# Minibinder variants against a DNA breaking-rejoining protein

The target is a DNA breaking-rejoining protein from Pseudomonadota.

Target sequence: MNKLISSILLAASLVSSPVFAQQSDSRQEVVQFQKGSTHASLKGQIKGYESVDYQVRARAGQSMTVDFKPSKSSAYINVLPPESEEALFVGSMSGNHYEGALPTDGVYRVRVYLMRNAARRNEVAKYSLSISVNSGQ

Starting binder: MKFKVYIPEHGPRYIPASEKNVKLFLKLYKAGKLIEVPSEDPKYVVYQNKDNEHQQFAVQEIQ

Here is the predicted structure of the unmutated complex.
């Protein structure tokens, strides 16, 4: 096979922080849960290369559920664990619903973005986003 | 020859592919369901699922 050989499962060694620092200017928004609730619903809009990180503080062993309803099929979410760009969930591969156990304490980021072709075309997507954090009981 | 696989997010950001996503890439590649598309970063060759234009994989050849 010309450019590709049967795969190596070698985890990519990411080139570190400089690329991350230059390229990650997502708008940051802290998710606020109403008193007595672990569920939040919000609406937003992005255009082009804009992205938003919705910050959710959680503890290891909790679970998080995210439902994403975009106006454009070119909008996606990724779920990123604390202090890492190695996503727990990539929406372009897995769809608009995330449910999973959280591996560490800290601030998780639910990132909303447009896929590159749509971003380059300066498309606009409106969306609703539902986020729940449940104890692992 | 060795490769590293990433998933383009938006703009210049690339997320390291998980083992699951690498397996998906290989499955699609072997099935002939990927097309090569223009890459914004010359260190990557970018493939797109021809049945889902939103699934892209950026592949970096390593020496």

Every structure and binding outcome here is a computational prediction, and none has been measured.

## The binder's third strand and the loop beside target R116

The first mutant is E40P. Binder E40 sits in a loop, where it rests against target R116 and forms salt bridges with R116 and R120. Predicted binding is essentially unchanged, so the starting design remains the incumbent. The binder repositions, with the proline touching target F20 and R116, and this arrangement may offset the lost charge pairs.

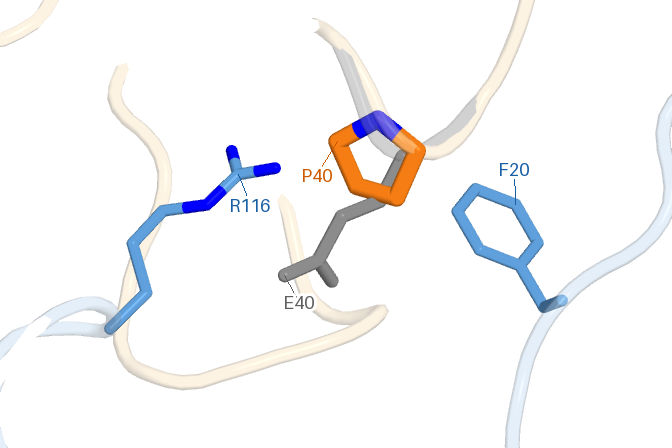
E40P with target F20 and R116, showing the old side chain in gray, the new one in orange and target residues in blue. Here and below, any dashes link polar atoms that lie close in one sampled model; the text counts only contacts that most of the models share.

E36Q neutralizes a glutamate on the binder's third strand that has no consistent partner on the target. The mutant ranks about level with the incumbent and is not kept. Although the binder moves, the glutamine finds no partner either, suggesting that this charge matters little.

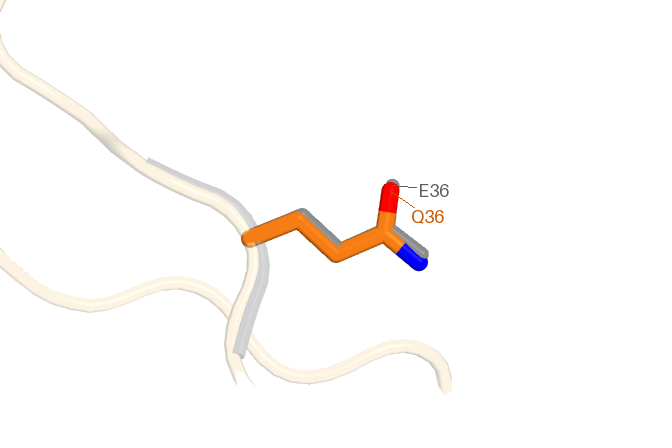
E36Q, with no target residue near enough to draw.

## The binder loops facing target Y76 and Y113

E9Q swaps an acid for its amide in the loop after the binder's first strand. E9 forms a salt bridge with target R111, hydrogen bonds to N78 and lies against N78 and Y113. The predicted effect is negative, and the mutant cannot be placed reliably on the target. Glutamine keeps the size and can still hydrogen bond, so the missing charge is the likely cause.

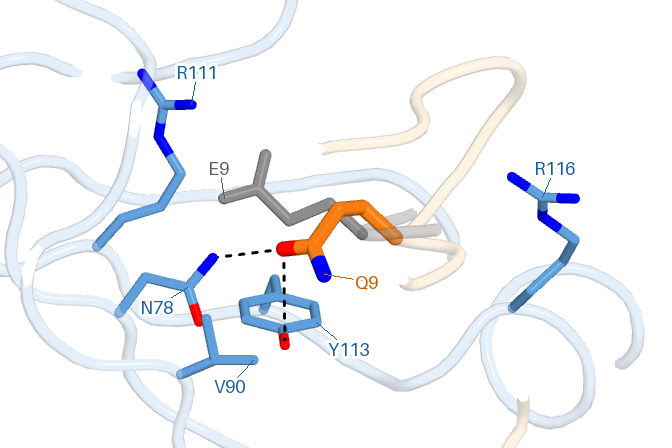
E9Q with target N78, V90, R111, Y113 and R116.

In another binder loop, H54V replaces a histidine that touches target S73, S74, Y76 and M115, with hydrogen bonds to Y76 and the S73 backbone. It ranks lower, and no convincing bound arrangement emerges. Valine's short, nonpolar side chain cannot supply those bonds and probably covers less of the patch.

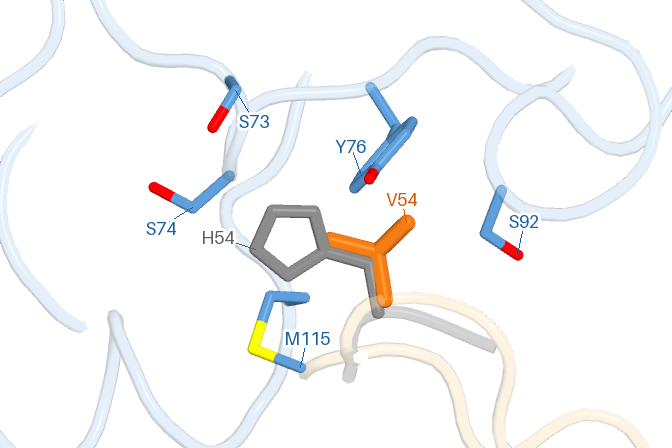
H54V overlaid on the earlier pose, with target S73, S74, Y76 and M115.

H10N shortens a binder loop residue that contacts target Y49, S51 and Y113 and hydrogen bonds to S51. Predicted binding is improved, making H10N the incumbent. The asparagine lies against target Y49 and hydrogen bonds to its backbone. As the binder resettles, its G11 and Y14 release target R116, while its P38 gains a backbone hydrogen bond to that arginine. The smaller polar side chain may let the loop seat more favorably.

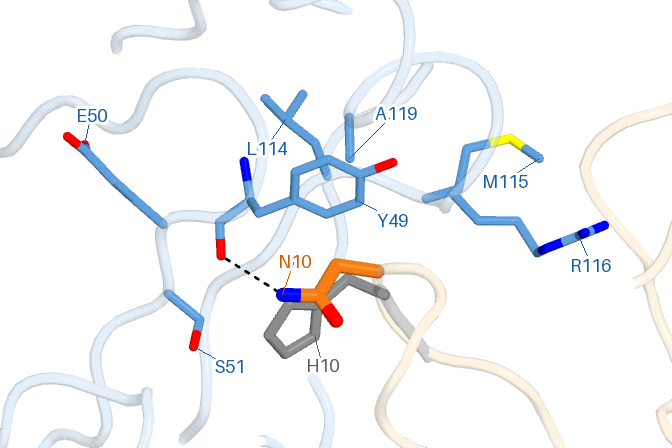
H10N with target Y49, S51, L114 and R116.

## Binder position 15 and the loop leading to H54

I15Y puts a large aromatic group on the binder's second strand, where isoleucine touches target A87. This ranks lower than the incumbent. The tyrosine reaches target L80 and hydrogen bonds to R111, but binder H54 loses contact with target S74. Accommodating the ring may disturb the fit elsewhere.

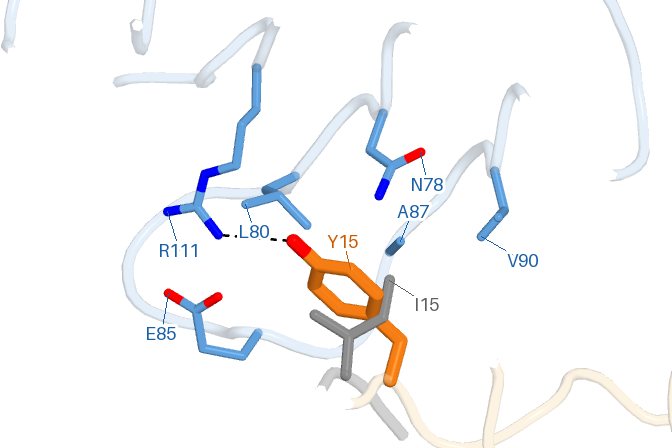
I15Y with target L80, E85, A87 and R111.

N52H changes a binder loop residue that makes no lasting contact with the target. The predicted effect is strongly positive, and the incumbent becomes H10N+N52H. The histidine makes no lasting contact either. Elsewhere, binder I15 meets target E85, binder Q55 hydrogen bonds to the target S92 backbone, and binder N21 draws back from target M93. An effect on loop shape is plausible, but the contacts do not explain so large a gain.

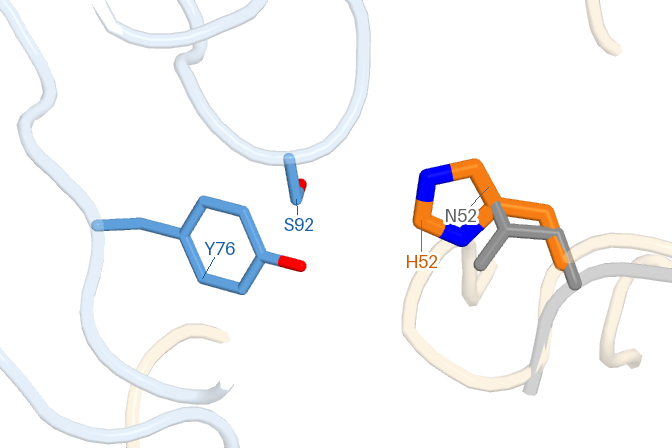
N52H with target Y76 and S92.

Back on the second strand, I15N makes a polar residue of the isoleucine now resting on target E85. Predicted binding is reduced. The asparagine hydrogen bonds to the E85 backbone and the binder changes position, its R13 gaining a bond to the target S24 backbone while its Q56 loses packing against target R116. The added hydrogen bonds apparently do not replace isoleucine's nonpolar fit.

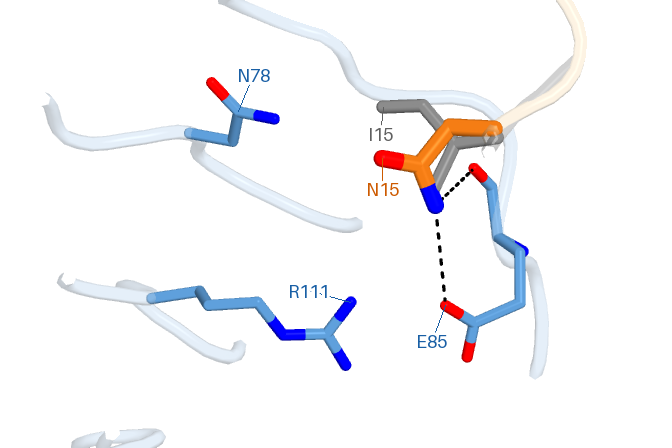
I15N with target N78, E85 and R111.

I15V trims one carbon from the same isoleucine beside target E85. The mutant ranks far lower. Valine touches target A87 instead, and binder N10 trades its bond to the target Y49 backbone for one to the L114 backbone and contact with R116. Binder P12 and P16 lose target Y49 and E85, respectively, although binder I7 gains target V90. With larger, polar and smaller replacements all disfavored, isoleucine's particular shape seems to position this strand and the preceding loop.

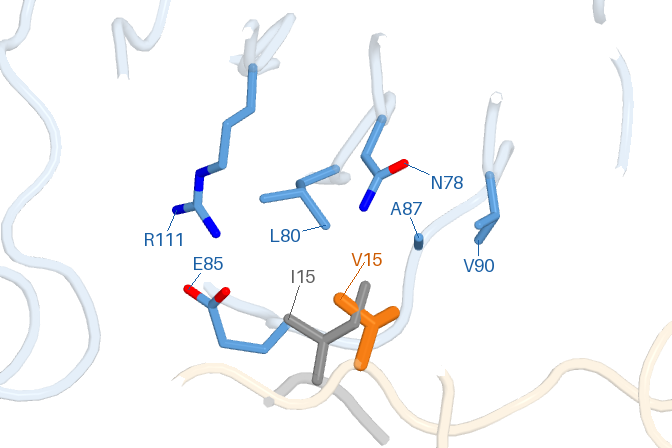
I15V with target L80, E85, A87 and V90.

## Around target M93, R111 and R116

N21Y enlarges a residue in the binder's helix that only grazes target V90 and M93. The predicted effect is roughly neutral, and the incumbent stays. The tyrosine lies against target F89, V90 and M93 and hydrogen bonds to S94 and the V90 backbone. Binder I7 also gains target V90, while binder Q55 loses its bond to target S92. That loss, or the cost of burying polar groups, may cancel the gains.

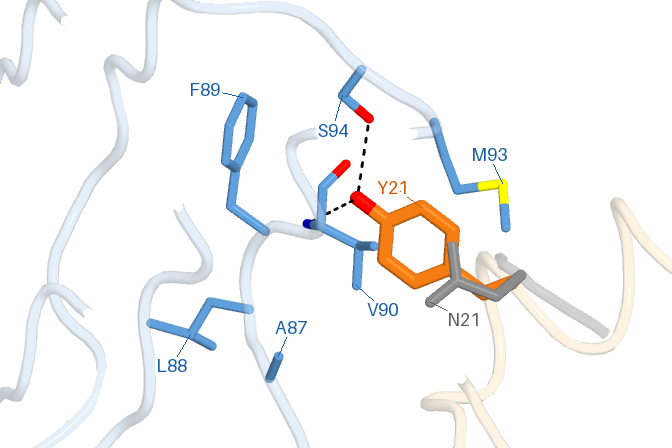
N21Y with target F89, V90, M93 and S94.

E9P replaces the binder glutamate that engages target N78, R111 and Y113 and now also shares a backbone-to-backbone hydrogen bond with target R116. Predicted binding is sharply reduced, with no dependable model of the complex. Proline removes the charge and the backbone NH and restricts the loop, so it probably disrupts both kinds of interaction.

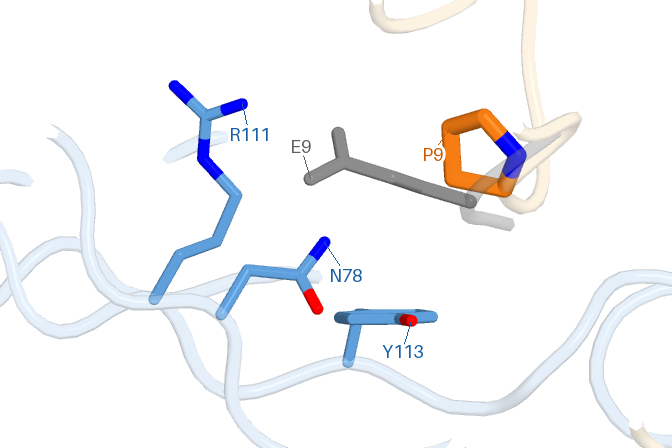
E9P overlaid on the earlier pose, with target N78, R111 and Y113.

On the binder's fifth strand, F57D exchanges a ring that rests on target M93 for a small acid. It ranks much lower, and its placement on the target is uncertain. Methionine pairs well with aromatic rings, whereas aspartate is costly to bury, so losing this hydrophobic contact is a likely cause. The strand itself may also suffer.

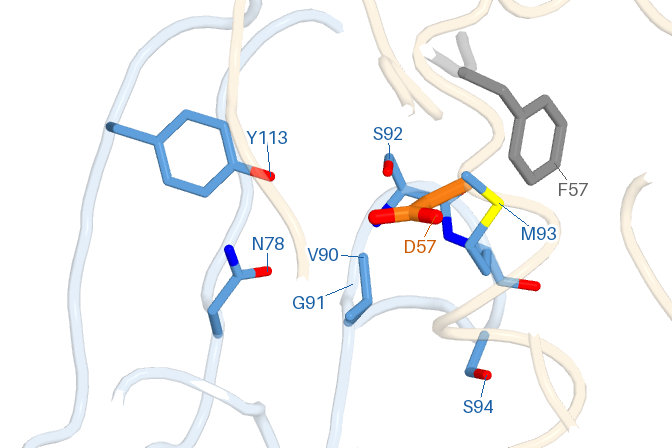
F57D overlaid on the earlier pose, with target V90, S92, M93 and Y113.

Next door, Q56A cuts back a binder glutamine that lies along target R116 and hydrogen bonds to it. The predicted effect is strongly negative. Alanine only brushes target M93. Binder P8 loses its contact with target R116, binder E9 loses its backbone bond to that arginine, and binder I15 leaves target E85. The glutamine may hold R116 where several binder residues can engage it.

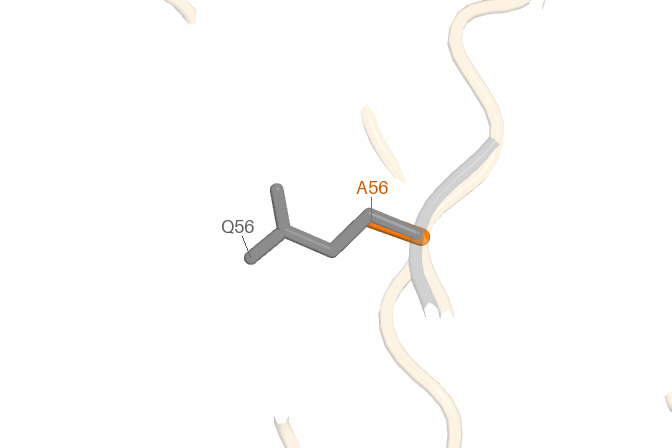
Q56A, with no target residue within drawing range.

## The binder's periphery and the loop at target R111

Q60K adds a positive charge farther along the binder's fifth strand, where the glutamine has no regular target contact. It ranks higher, so the incumbent is now H10N+N52H+Q60K. The lysine also lacks a regular partner, but binder I7 picks up target V90 and binder V46 picks up target R116. The benefit looks indirect, and its mechanism is unclear.

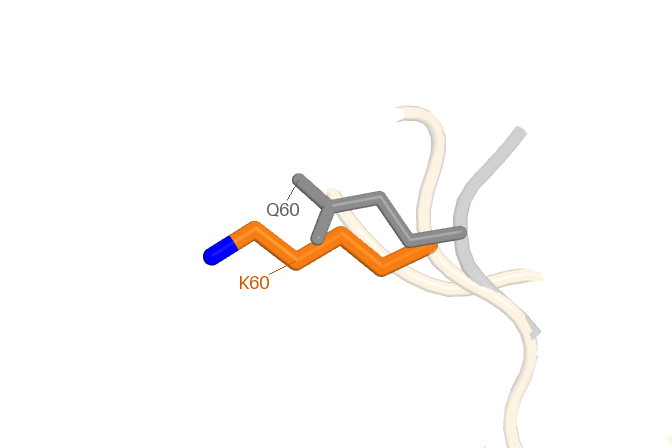
Q60K, with no target residue close enough to show.

E19A removes a glutamate in the binder's helix that makes glancing contact with target E86. Predicted binding is about the same, and the substitution is not carried forward. Alanine has no persistent target contact. Any repulsion between the two acids is probably too weak for its removal to matter.

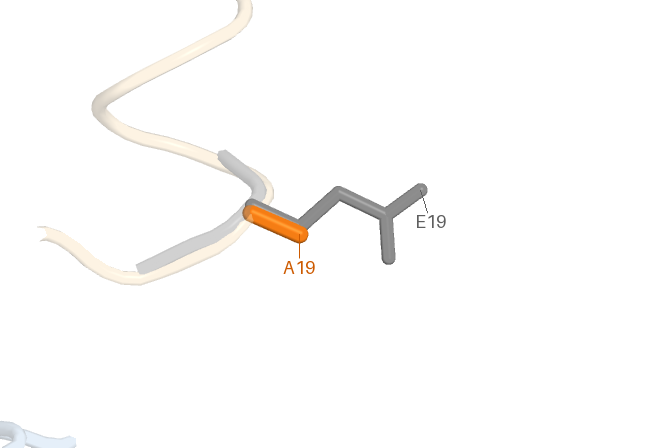
E19A, shown without target residues because none is close.

E9M puts a flexible, uncharged side chain in place of the binder glutamate at target N78, R111, Y113 and R116. The mutant ranks lower. Methionine keeps the backbone bond to target R116 and touches R111 and Y113, but the salt bridge and the N78 hydrogen bond are gone, and binder R13 no longer leans on target R111. Together with E9Q and E9P, this points to a need for the carboxylate.

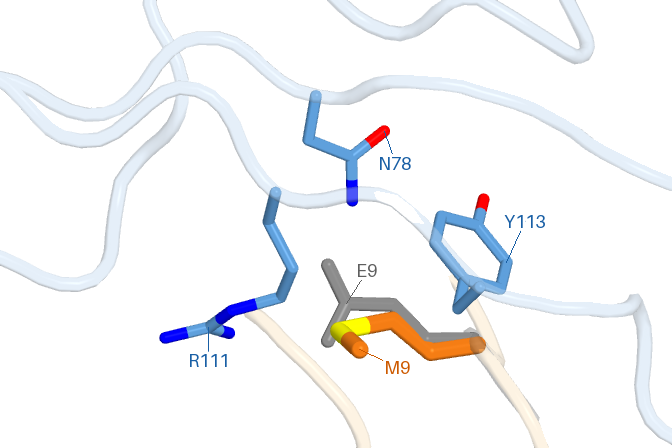
E9M with target N78, R111 and Y113.

F3I alters a residue on the binder's first strand that has no stable target contact in the incumbent. Predicted binding is reduced. Isoleucine makes no stable contact either. Binder Y14 gains a hydrogen bond to target R116, but binder P38 and V46 let go of that arginine, and binder H54 loses its bond to target S73. The phenylalanine may support the binder's own shape.

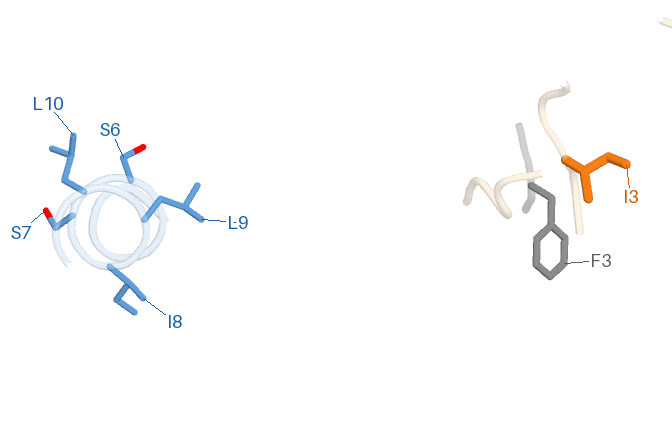
F3I with target S6, S7, I8, L9 and L10.

## The interface as a whole

The best design is H10N+N52H+Q60K, which ranks far higher than the start and has a confidently predicted interface.

Final binder: MKFKVYIPENGPRYIPASEKNVKLFLKLYKAGKLIEVPSEDPKYVVYQNKDHEHQQFAVKEIQ

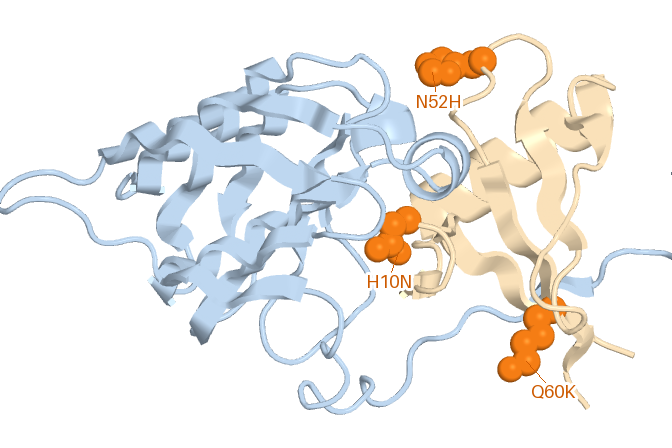
The final complex, with the target in pale blue, the binder in pale orange and the H10N+N52H+Q60K side chains as orange spheres.

The predictions favor specific polar anchors on the binder: a glutamate at 9 for target R111 and N78, a glutamine at 56 for target R116, and a histidine at 54 for target S73 and Y76. At binder position 10, they prefer asparagine, bonded to the target Y49 backbone, over histidine. For nonpolar contacts, they favor an aromatic ring at binder 57 against target M93 and isoleucine at binder 15 beside target E85. Binder F3, H52 and K60 are also preferred, apparently for indirect reasons.

The substitutions tried at binder 19, 21, 36 and 40 make little predicted difference, even when they add contacts or remove salt bridges. What the predictions argue against in the binder is neutralizing E9, truncating Q56, stripping H54 of its polar ring, putting an acid at 57, or changing the size or polarity of I15.